Side-chain replacements in an antibody against a protein adenylyltransferase

A loop histidine, followed in sequence by a proline and a pair of leucines, was the most distinctive residue of the site examined on this protein adenylyltransferase. Around it lay helices and strands bearing both hydrophobic and acidic side chains. The binder was an antibody Fv, and each trial altered the running best and was compared with it. All structures and effects described here were computational predictions, and none was checked by experiment.

Target sequence: MKLSDIKTKSIPILKKHGIKKAAIFGSYVRGEETKESDIDLLVEFIDVKNKSLLDLIGLEQELEEFFNKKVDVITYNSIHPLLKDYILGEQEVFYEEEY

Starting antibody: VH: QVELVQSGAEVKKPGESLKISCKGSGYRFNYLSVGWVRQAPGKGLEWMGIILPVLSVTRYSPSFQGQVTISADKSISTAYLQWSSLKASDTAMYYCATYIRGSTGLLYWGQGTLVTVSS VL: DIALTQPASVSGSPGQSITISCTGTSSDVERYEYVSWYQQHPGKAPKLMIYDVSIRFSGVSNRFSGSKSGNTASLTISGLQAEDEADYYCSSLDDIEKPIVFGGGTKLTVL

This is the structural model for those sequences.
């Protein structure tokens, strides 16, 4: 599965789950993916204060069903401050509702 | 709540390799940043490094860069600390701990793994 | 830049208040947004007491409080009790070559 397919095909699901910003991270961005590589997504919910781990799991499960691959989703605000600069420097943002 | 269970105490000789483990239970362990902390006998706490297992992102303290390897296996919710060649100065208690999300506070601590390296 | 400096020891009598300092080497006060404090009794793993300078973790006695002024964070223990006798460590994010650092530790003795 190509990076461009992941980006374009995930957007309807991201919108359904109230996501305002999404980025890809990991092997797919570096061009190092294998058929066993996970899809790694970074997201920001529109209404962050009313979202929980269960909402994140729900998003993951729908993406996993759609892509038939393991999808790991993490939110920007859960990232450890030390790791944030590295992750923001390597991410590829592909969806941002208000921009 | 999150419980961290570390592998048992180790007695090793200089030059031997070692890999110790930190297995999480409870919440989705792979989404928490995990720190490794050393405490030599009678000494203070030393931060060694951090891993976020879900993204496989790792950072090391400059003092430990190149001296150890921090890794994780997401499929079994386990983080690892590994030496390729132990030294007597590696004798210490080693803790894993999870960070509060988005903060540097180490909230849930493993019980510690005592590593003894002697001839 | 190296470290967070703590006094090697402090002491107090039961019922008194004591303060443990944790001083960074940078005058950029914004670097000290992520100070945390840990208590360690002999033979035990450390326990988180305070994070983000002043936020008491759930279940920690309100006798423990954290604050910051300039490049110095402080842990204050009021109504000192015998069980407070332990080692105390501060920790912070230090972005100059050492992304996370512990202070050297302070032994608290209750007289």
């Amino acid at each position: 599965m190509k990076l461009s397919d992941i980006k374009t095909k995930s957007i309807p699901i991201l919108k359904k789950h109230g996501i305002k910003k999404a980025a890809i991270f990991g092997s797919y961005v570096r061009g190092e993916e294998t058929k066993e590589s996970d899809i790694d997504l970074l997201v920001e919910f529109i209404d962050v204060k009313n979202k929980s781990l269960l909402d994140l799991i729900g998003l993951e499960q729908e993406l996993e069903e759609f892509f038939n691959k393991k999808v790991d989703v993490i939110t920007y605000n859960s990232i450890h401050p030390l790791l944030k600069d590295y992750i923001l420097g390597e991410q590829e943002v592909f969806y941002e509702e208000e921009y | 709540q999150v419980e961290l269970v570390q592998s048992g105490a180790e007695v090793k000789k200089p030059g031997e390799s070692l890999k110790i483990s930190c297995k999480g239970s409870g919440y989705r362990f792979n989404y928490l940043s995990v720190g490794w902390v050393r405490q030599a006998p009678g000494k203070g706490l030393e931060w060694m490094g951090i891993i976020l297992p879900v993204l496989s992102v790792t950072r090391y303290s400059p003092s430990f860069q190149g001296q150890v390897t921090i890794s994780a296996d997401k499929s079994i919710s386990t983080a690892y600390l590994q030496w390729s060649s132990l030294k007597a100065s590696d004798t210490a208690m080693y803790y894993c701990a999870t960070y509060i999300r988005g903060s540097t506070g180490l909230l849930y601590w493993g019980q510690g793994t005592l590593v003894t390296v002697s001839s | 830049d190296i470290a967070l400096t703590q006094p090697a020891s402090v002491s107090g009598s039961p019922g008194q208040s004591i303060t443990i300092s944790c001083t960074g080497t940078s005058s950029d006060v914004e670097r000290y947004e992520y100070v945390s404090w840990y208590q360690q009794h002999p033979g035990k793993a450390p326990k988180l007491m305070i994070y983000d300078v002043s936020i008491r973790f759930s279940g920690v006695s309100n006798r423990f409080s954290g604050s910051k002024s300039g490049n110095t964070a402080s842990l204050t223990i009021s109504g000192l009790q015998a069980e407070d006798e332990a080692d105390y460590y501060c920790s912070s994010l230090d972005d100059i070559e050492k992304p996370i650092v512990f202070g050297g530790g302070t032994k608290l003795t209750v007289l």

Residues were numbered sequentially along each chain, not by an antibody convention; those marked heavy or light belonged to the binder, and all others to the target. In the starting model, H80 was surrounded by heavy S33, heavy I50, heavy Y99 and heavy T104, while the light chain met P81 and L82. CDR-H2 covered F25, I74, L83, Y86 and I87, and heavy K74 in the framework formed salt bridges with D38 and D72.

The first trial, heavy V54->F in CDR-H2, was predicted to be damaging. The valine had rested against D72 on a target strand. The variant could not be placed reliably, so a lack of room for the aromatic ring was only a possible explanation. Valine was retained.

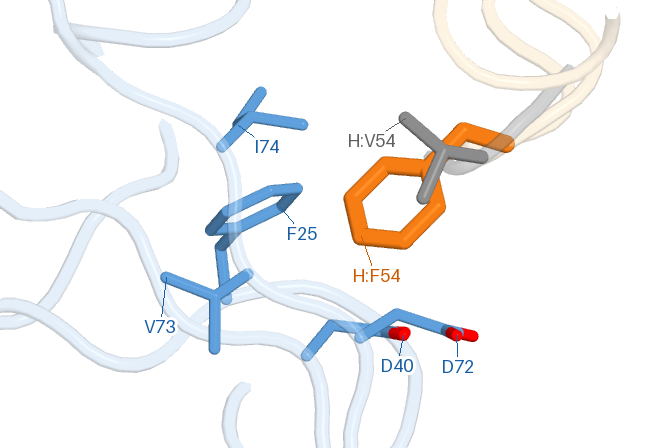
Heavy V54->F, with the old side chain in gray, the new one in orange, and target residues including D40, D72 and I74 in blue. These views use one predicted model apiece and draw its polar contacts as dashes; the text follows the consensus of the predictions, so the two can differ.

With heavy L55->P, at the next position, predicted binding was much weaker. The leucine had reached F25, D40, I74 and I87, whereas the proline variant had no dependable bound arrangement. Proline's shorter reach and constrained backbone could each have contributed, and the starting design remained the running best.

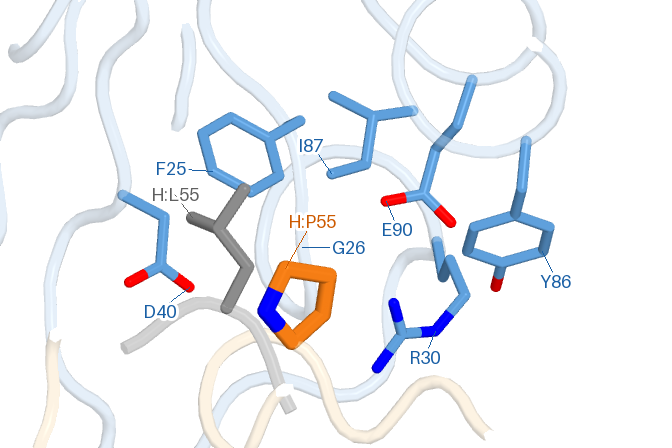
Heavy L55->P beside target F25, D40, Y86 and I87.

Heavy R28->I in CDR-H1 was predicted to be advantageous. The arginine's salt bridge with E60 gave way to a contact between isoleucine and the helical residue L53. Covering a hydrophobic side chain may have been worth more than an ion pair that had to compete with water and immobilize a flexible arginine. This variant became the running best.

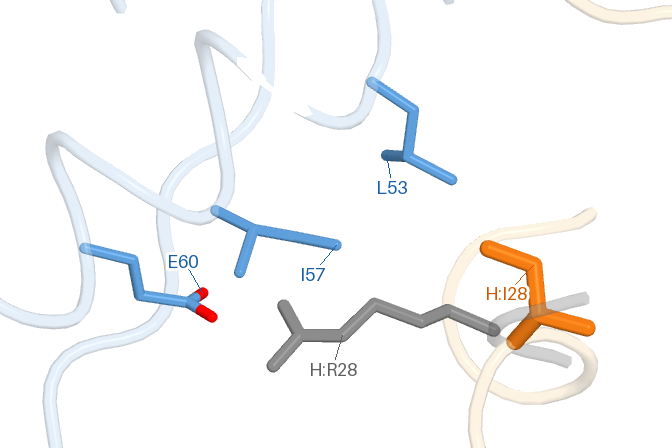
Heavy R28->I with target L53, I57 and E60.

The fourth trial combined heavy S33->T in CDR-H1 with heavy G102->R in CDR-H3, and the modelled interface deteriorated sharply. The serine had lain against H80, and the glycine backbone had hydrogen-bonded to that of S78. Added bulk could have disturbed either contact, but the new complex was too uncertain to inspect, and neither replacement could be blamed individually. Both were discarded.

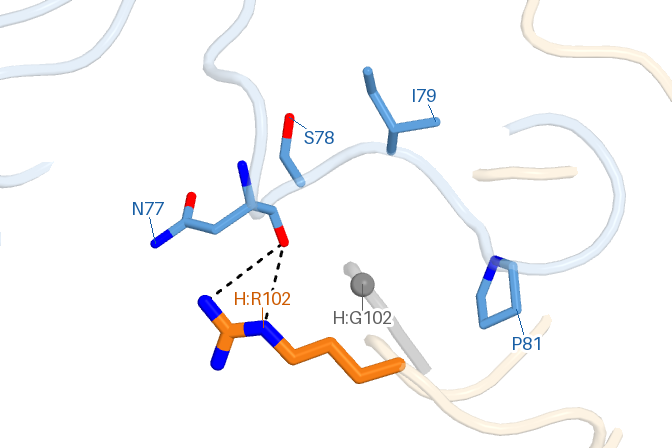
Heavy G102->R near target N77, S78, I79 and P81.

Heavy S33->G, made alone, was predicted to be severely damaging. It removed the small side chain that had touched H80, and no trustworthy placement of the antibody resulted. Lost packing or a more flexible backbone might have been responsible. Serine stayed in the running best.

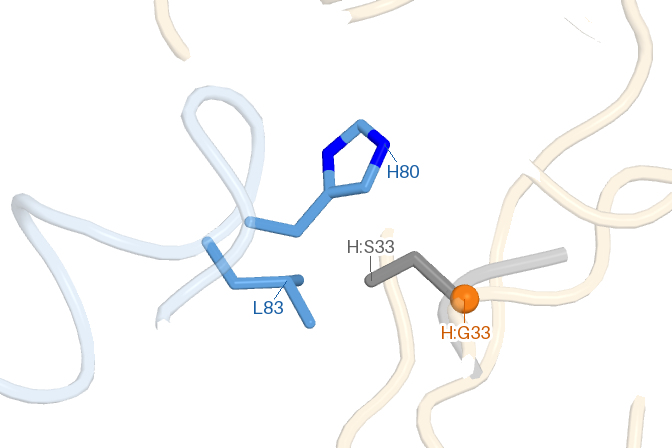
Heavy S33->G with target H80 and L83.

Predicted binding was also far weaker after heavy Y99->A in CDR-H3. The tyrosine had been packed against H80, and a methyl group could offer little of the broad surface of an aromatic ring. Although the variant's contacts could not be established, the result suggested that enclosing the histidine mattered, and the tyrosine was kept.

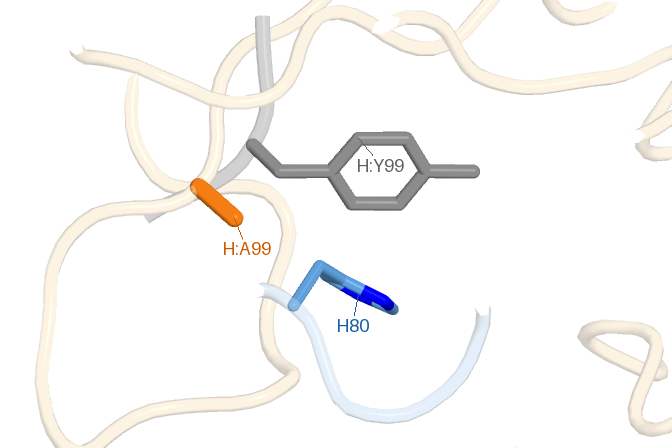
Heavy Y99->A and target H80.

In the seventh trial, light P99->E in CDR-L3, the modelled interface improved. Both proline and glutamate only grazed L82, while elsewhere heavy V54 lost contact with I74 and heavy R59 with L83. These contacts did not explain the gain. The glutamate was carried forward alongside heavy I28.

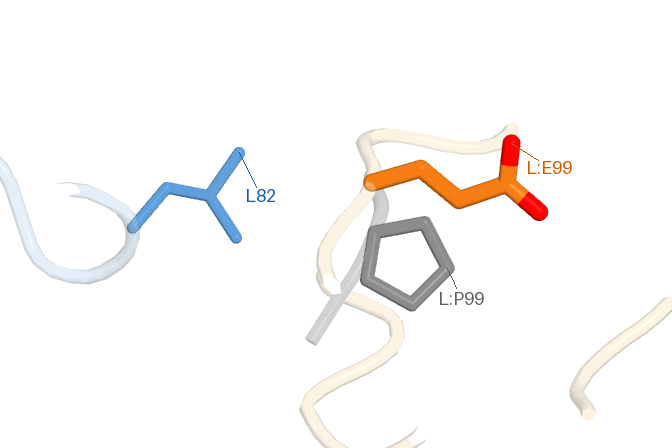
Light P99->E next to target L82.

Light L93->R, in the same loop, weakened predicted binding. The leucine had sat against L82; the arginine touched both P81 and L82, and heavy V57 gained L83. However, heavy T104 and light Y34 came away from P81, and the backbone hydrogen bond between heavy G102 and S78 disappeared. The long, charged side chain seemed to fit only at the expense of surrounding contacts, and it was not adopted.

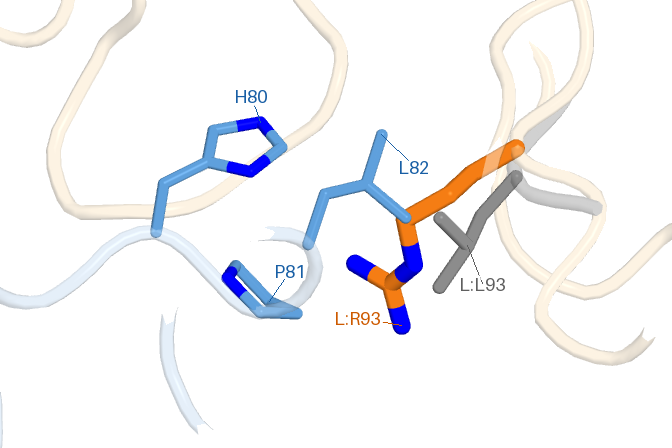
Light L93->R with target H80, P81 and L82.

The ninth trial repeated heavy L55->P on the updated running best, and it was again predicted to be highly damaging. This time the model could be interpreted: proline kept F25 but lost D40, I74 and I87. New contacts from heavy Y27 to I57, and from heavy Y31 to L53 and I57, did not compensate. Leucine, which was retained, appeared valuable because it spanned loop, strand and helix residues at once.

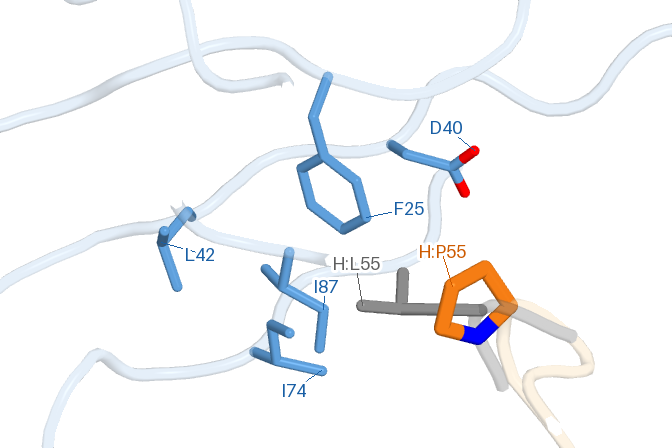
Heavy L55->P among target F25, D40, L42, I74 and I87.

After heavy G102->I, the modelled interface deteriorated. The backbone hydrogen bond to S78 was lost, and isoleucine found no lasting partner. Heavy V57 gained L83, but heavy L55 lost I74, and both heavy T104 and light Y34 lost P81. Glycine probably allowed a close approach of the backbones that a bulky residue prevented, a reading compatible with the earlier variant carrying arginine here. Glycine was kept.

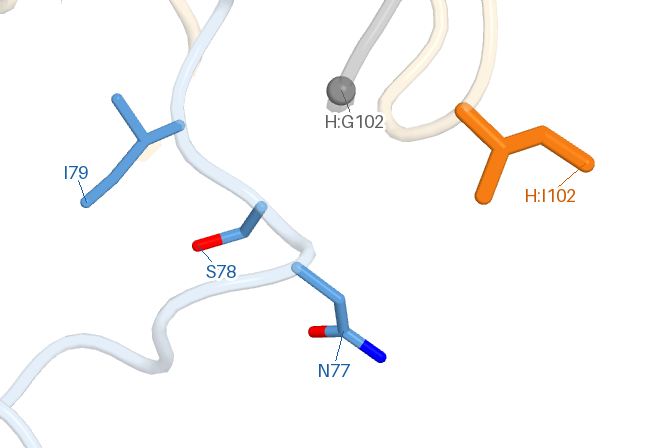
Heavy G102->I alongside target N77, S78 and I79.

Heavy I50->T in CDR-H2 gave weaker predicted binding. Threonine touched H80 and L83 just as isoleucine had, and contacts even appeared between heavy V57 and L83 and between light K98 and L82. The pattern of contacts therefore did not account for the loss, though a smaller, more polar side chain may have filled this space less well. The running best was unchanged.

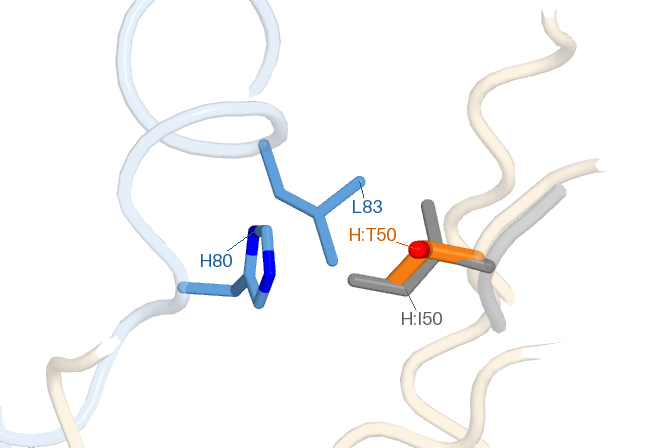
Heavy I50->T with target H80 and L83.

The twelfth trial, heavy L52->Y in the same loop, was predicted to be damaging. Leucine had only brushed I74, L83 and I87, whereas tyrosine pressed against all of them. Fuller contact thus brought no benefit, perhaps because of crowding or the cost of burying a hydroxyl among hydrophobic groups. Leucine remained.

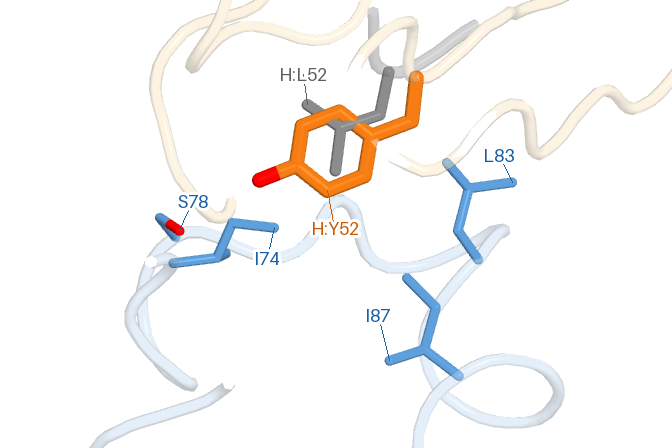
Heavy L52->Y near target I74, S78, L83 and I87.

Heavy R59->M in CDR-H2 and heavy R101->D in CDR-H3 were introduced together, and predicted binding became stronger. Heavy R59 had touched L82 and hydrogen-bonded to its backbone; methionine gave up that bond but lay against both L82 and L83. Heavy D101 preserved the arginine's contact with S78, though not its hydrogen bond to T75. Heavy L52 and heavy V57 also closed onto L83. Better hydrophobic coverage of L83 was a plausible cause, but the contributions of the replacements could not be separated. Both entered the running best.

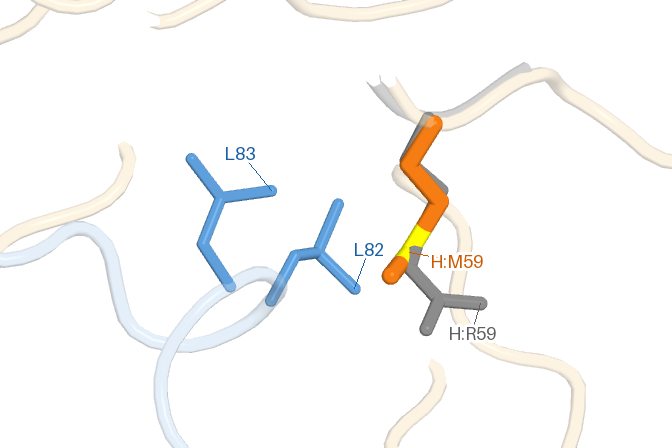
Heavy R59->M with target L82 and L83.

The pairing of heavy L55->N in CDR-H2 with heavy S103->T in CDR-H3 was predicted to be severely damaging. Asparagine retained F25 but not D40, I74 or I87, while threonine, like the serine before it, only skimmed H80 and P81. Packing was also lost between heavy Y31 and E60, heavy L52 and L83, and heavy V57 and F25. The resemblance to the proline variant pointed to the missing leucine, although a cost from threonine could not be excluded. Neither replacement was kept.

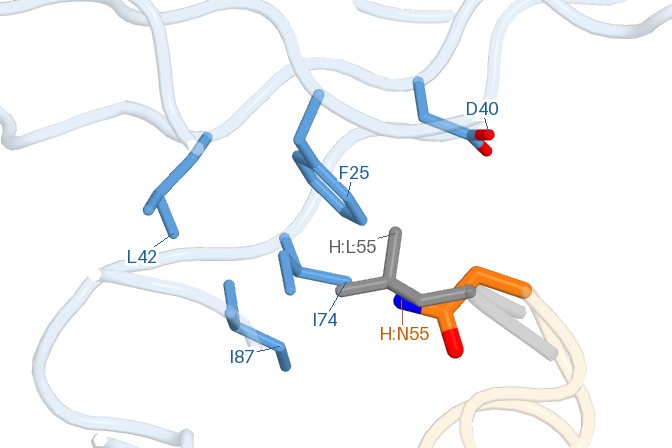
Heavy L55->N amid target F25, D40, L42, I74 and I87.

With heavy V57->D in CDR-H2, the modelled interface deteriorated greatly. Valine had nestled against F25, L83 and Y86; aspartate kept only Y86 and brought a negative charge close to E90. Heavy L52 and heavy M59 lost L83 as well. Charge repulsion probably compounded the loss of hydrophobic packing, and the replacement was rejected.

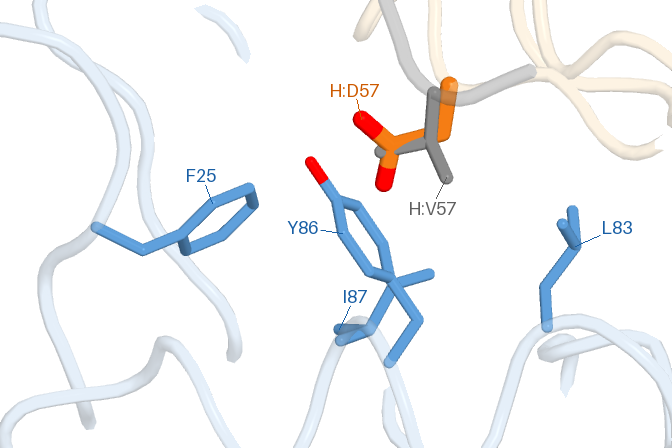
Heavy V57->D with target F25, L83, Y86 and I87.

The best design overall was therefore that of the thirteenth trial, carrying heavy R28->I, heavy R59->M, heavy R101->D and light P99->E. Its interface was modelled with confidence and was predicted to be far better than that of the starting antibody.

Final antibody: VH: QVELVQSGAEVKKPGESLKISCKGSGYIFNYLSVGWVRQAPGKGLEWMGIILPVLSVTMYSPSFQGQVTISADKSISTAYLQWSSLKASDTAMYYCATYIDGSTGLLYWGQGTLVTVSS VL: DIALTQPASVSGSPGQSITISCTGTSSDVERYEYVSWYQQHPGKAPKLMIYDVSIRFSGVSNRFSGSKSGNTASLTISGLQAEDEADYYCSSLDDIEKEIVFGGGTKLTVL

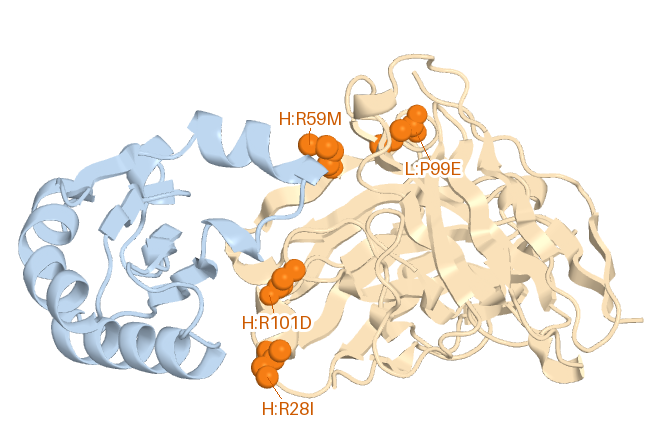
The whole final complex, with the target in pale blue, the binder in pale orange and the side chains that differ from the start as orange spheres.

Taken together, the predictions favored a binder that enclosed H80 and covered the hydrophobic surface beside it. Around the histidine, they preferred the small heavy S33, the aromatic heavy Y99 and the aliphatic heavy I50, with heavy G102 permitting a backbone hydrogen bond to S78. Across F25, I74, L83, Y86 and I87, they favored moderately sized nonpolar side chains, above all heavy L55 and heavy V57. Similar chemistry suited light L93 against L82 and heavy I28 against L53. Heavy M59 fitted this pattern but was assessed only together with heavy D101, and the preference for light E99 remained unexplained. The final model also held salt bridges from heavy K74 to D38 and D72 and from light K98 to D85, whose importance no trial probed.

The predictions disfavored stripping side chains from around H80, adding bulk at heavy G102, and placing aromatic rings at heavy L52 or heavy V54. They also ran against proline at heavy L55 and against polar or charged replacements on the hydrophobic surface, particularly an acid near E90.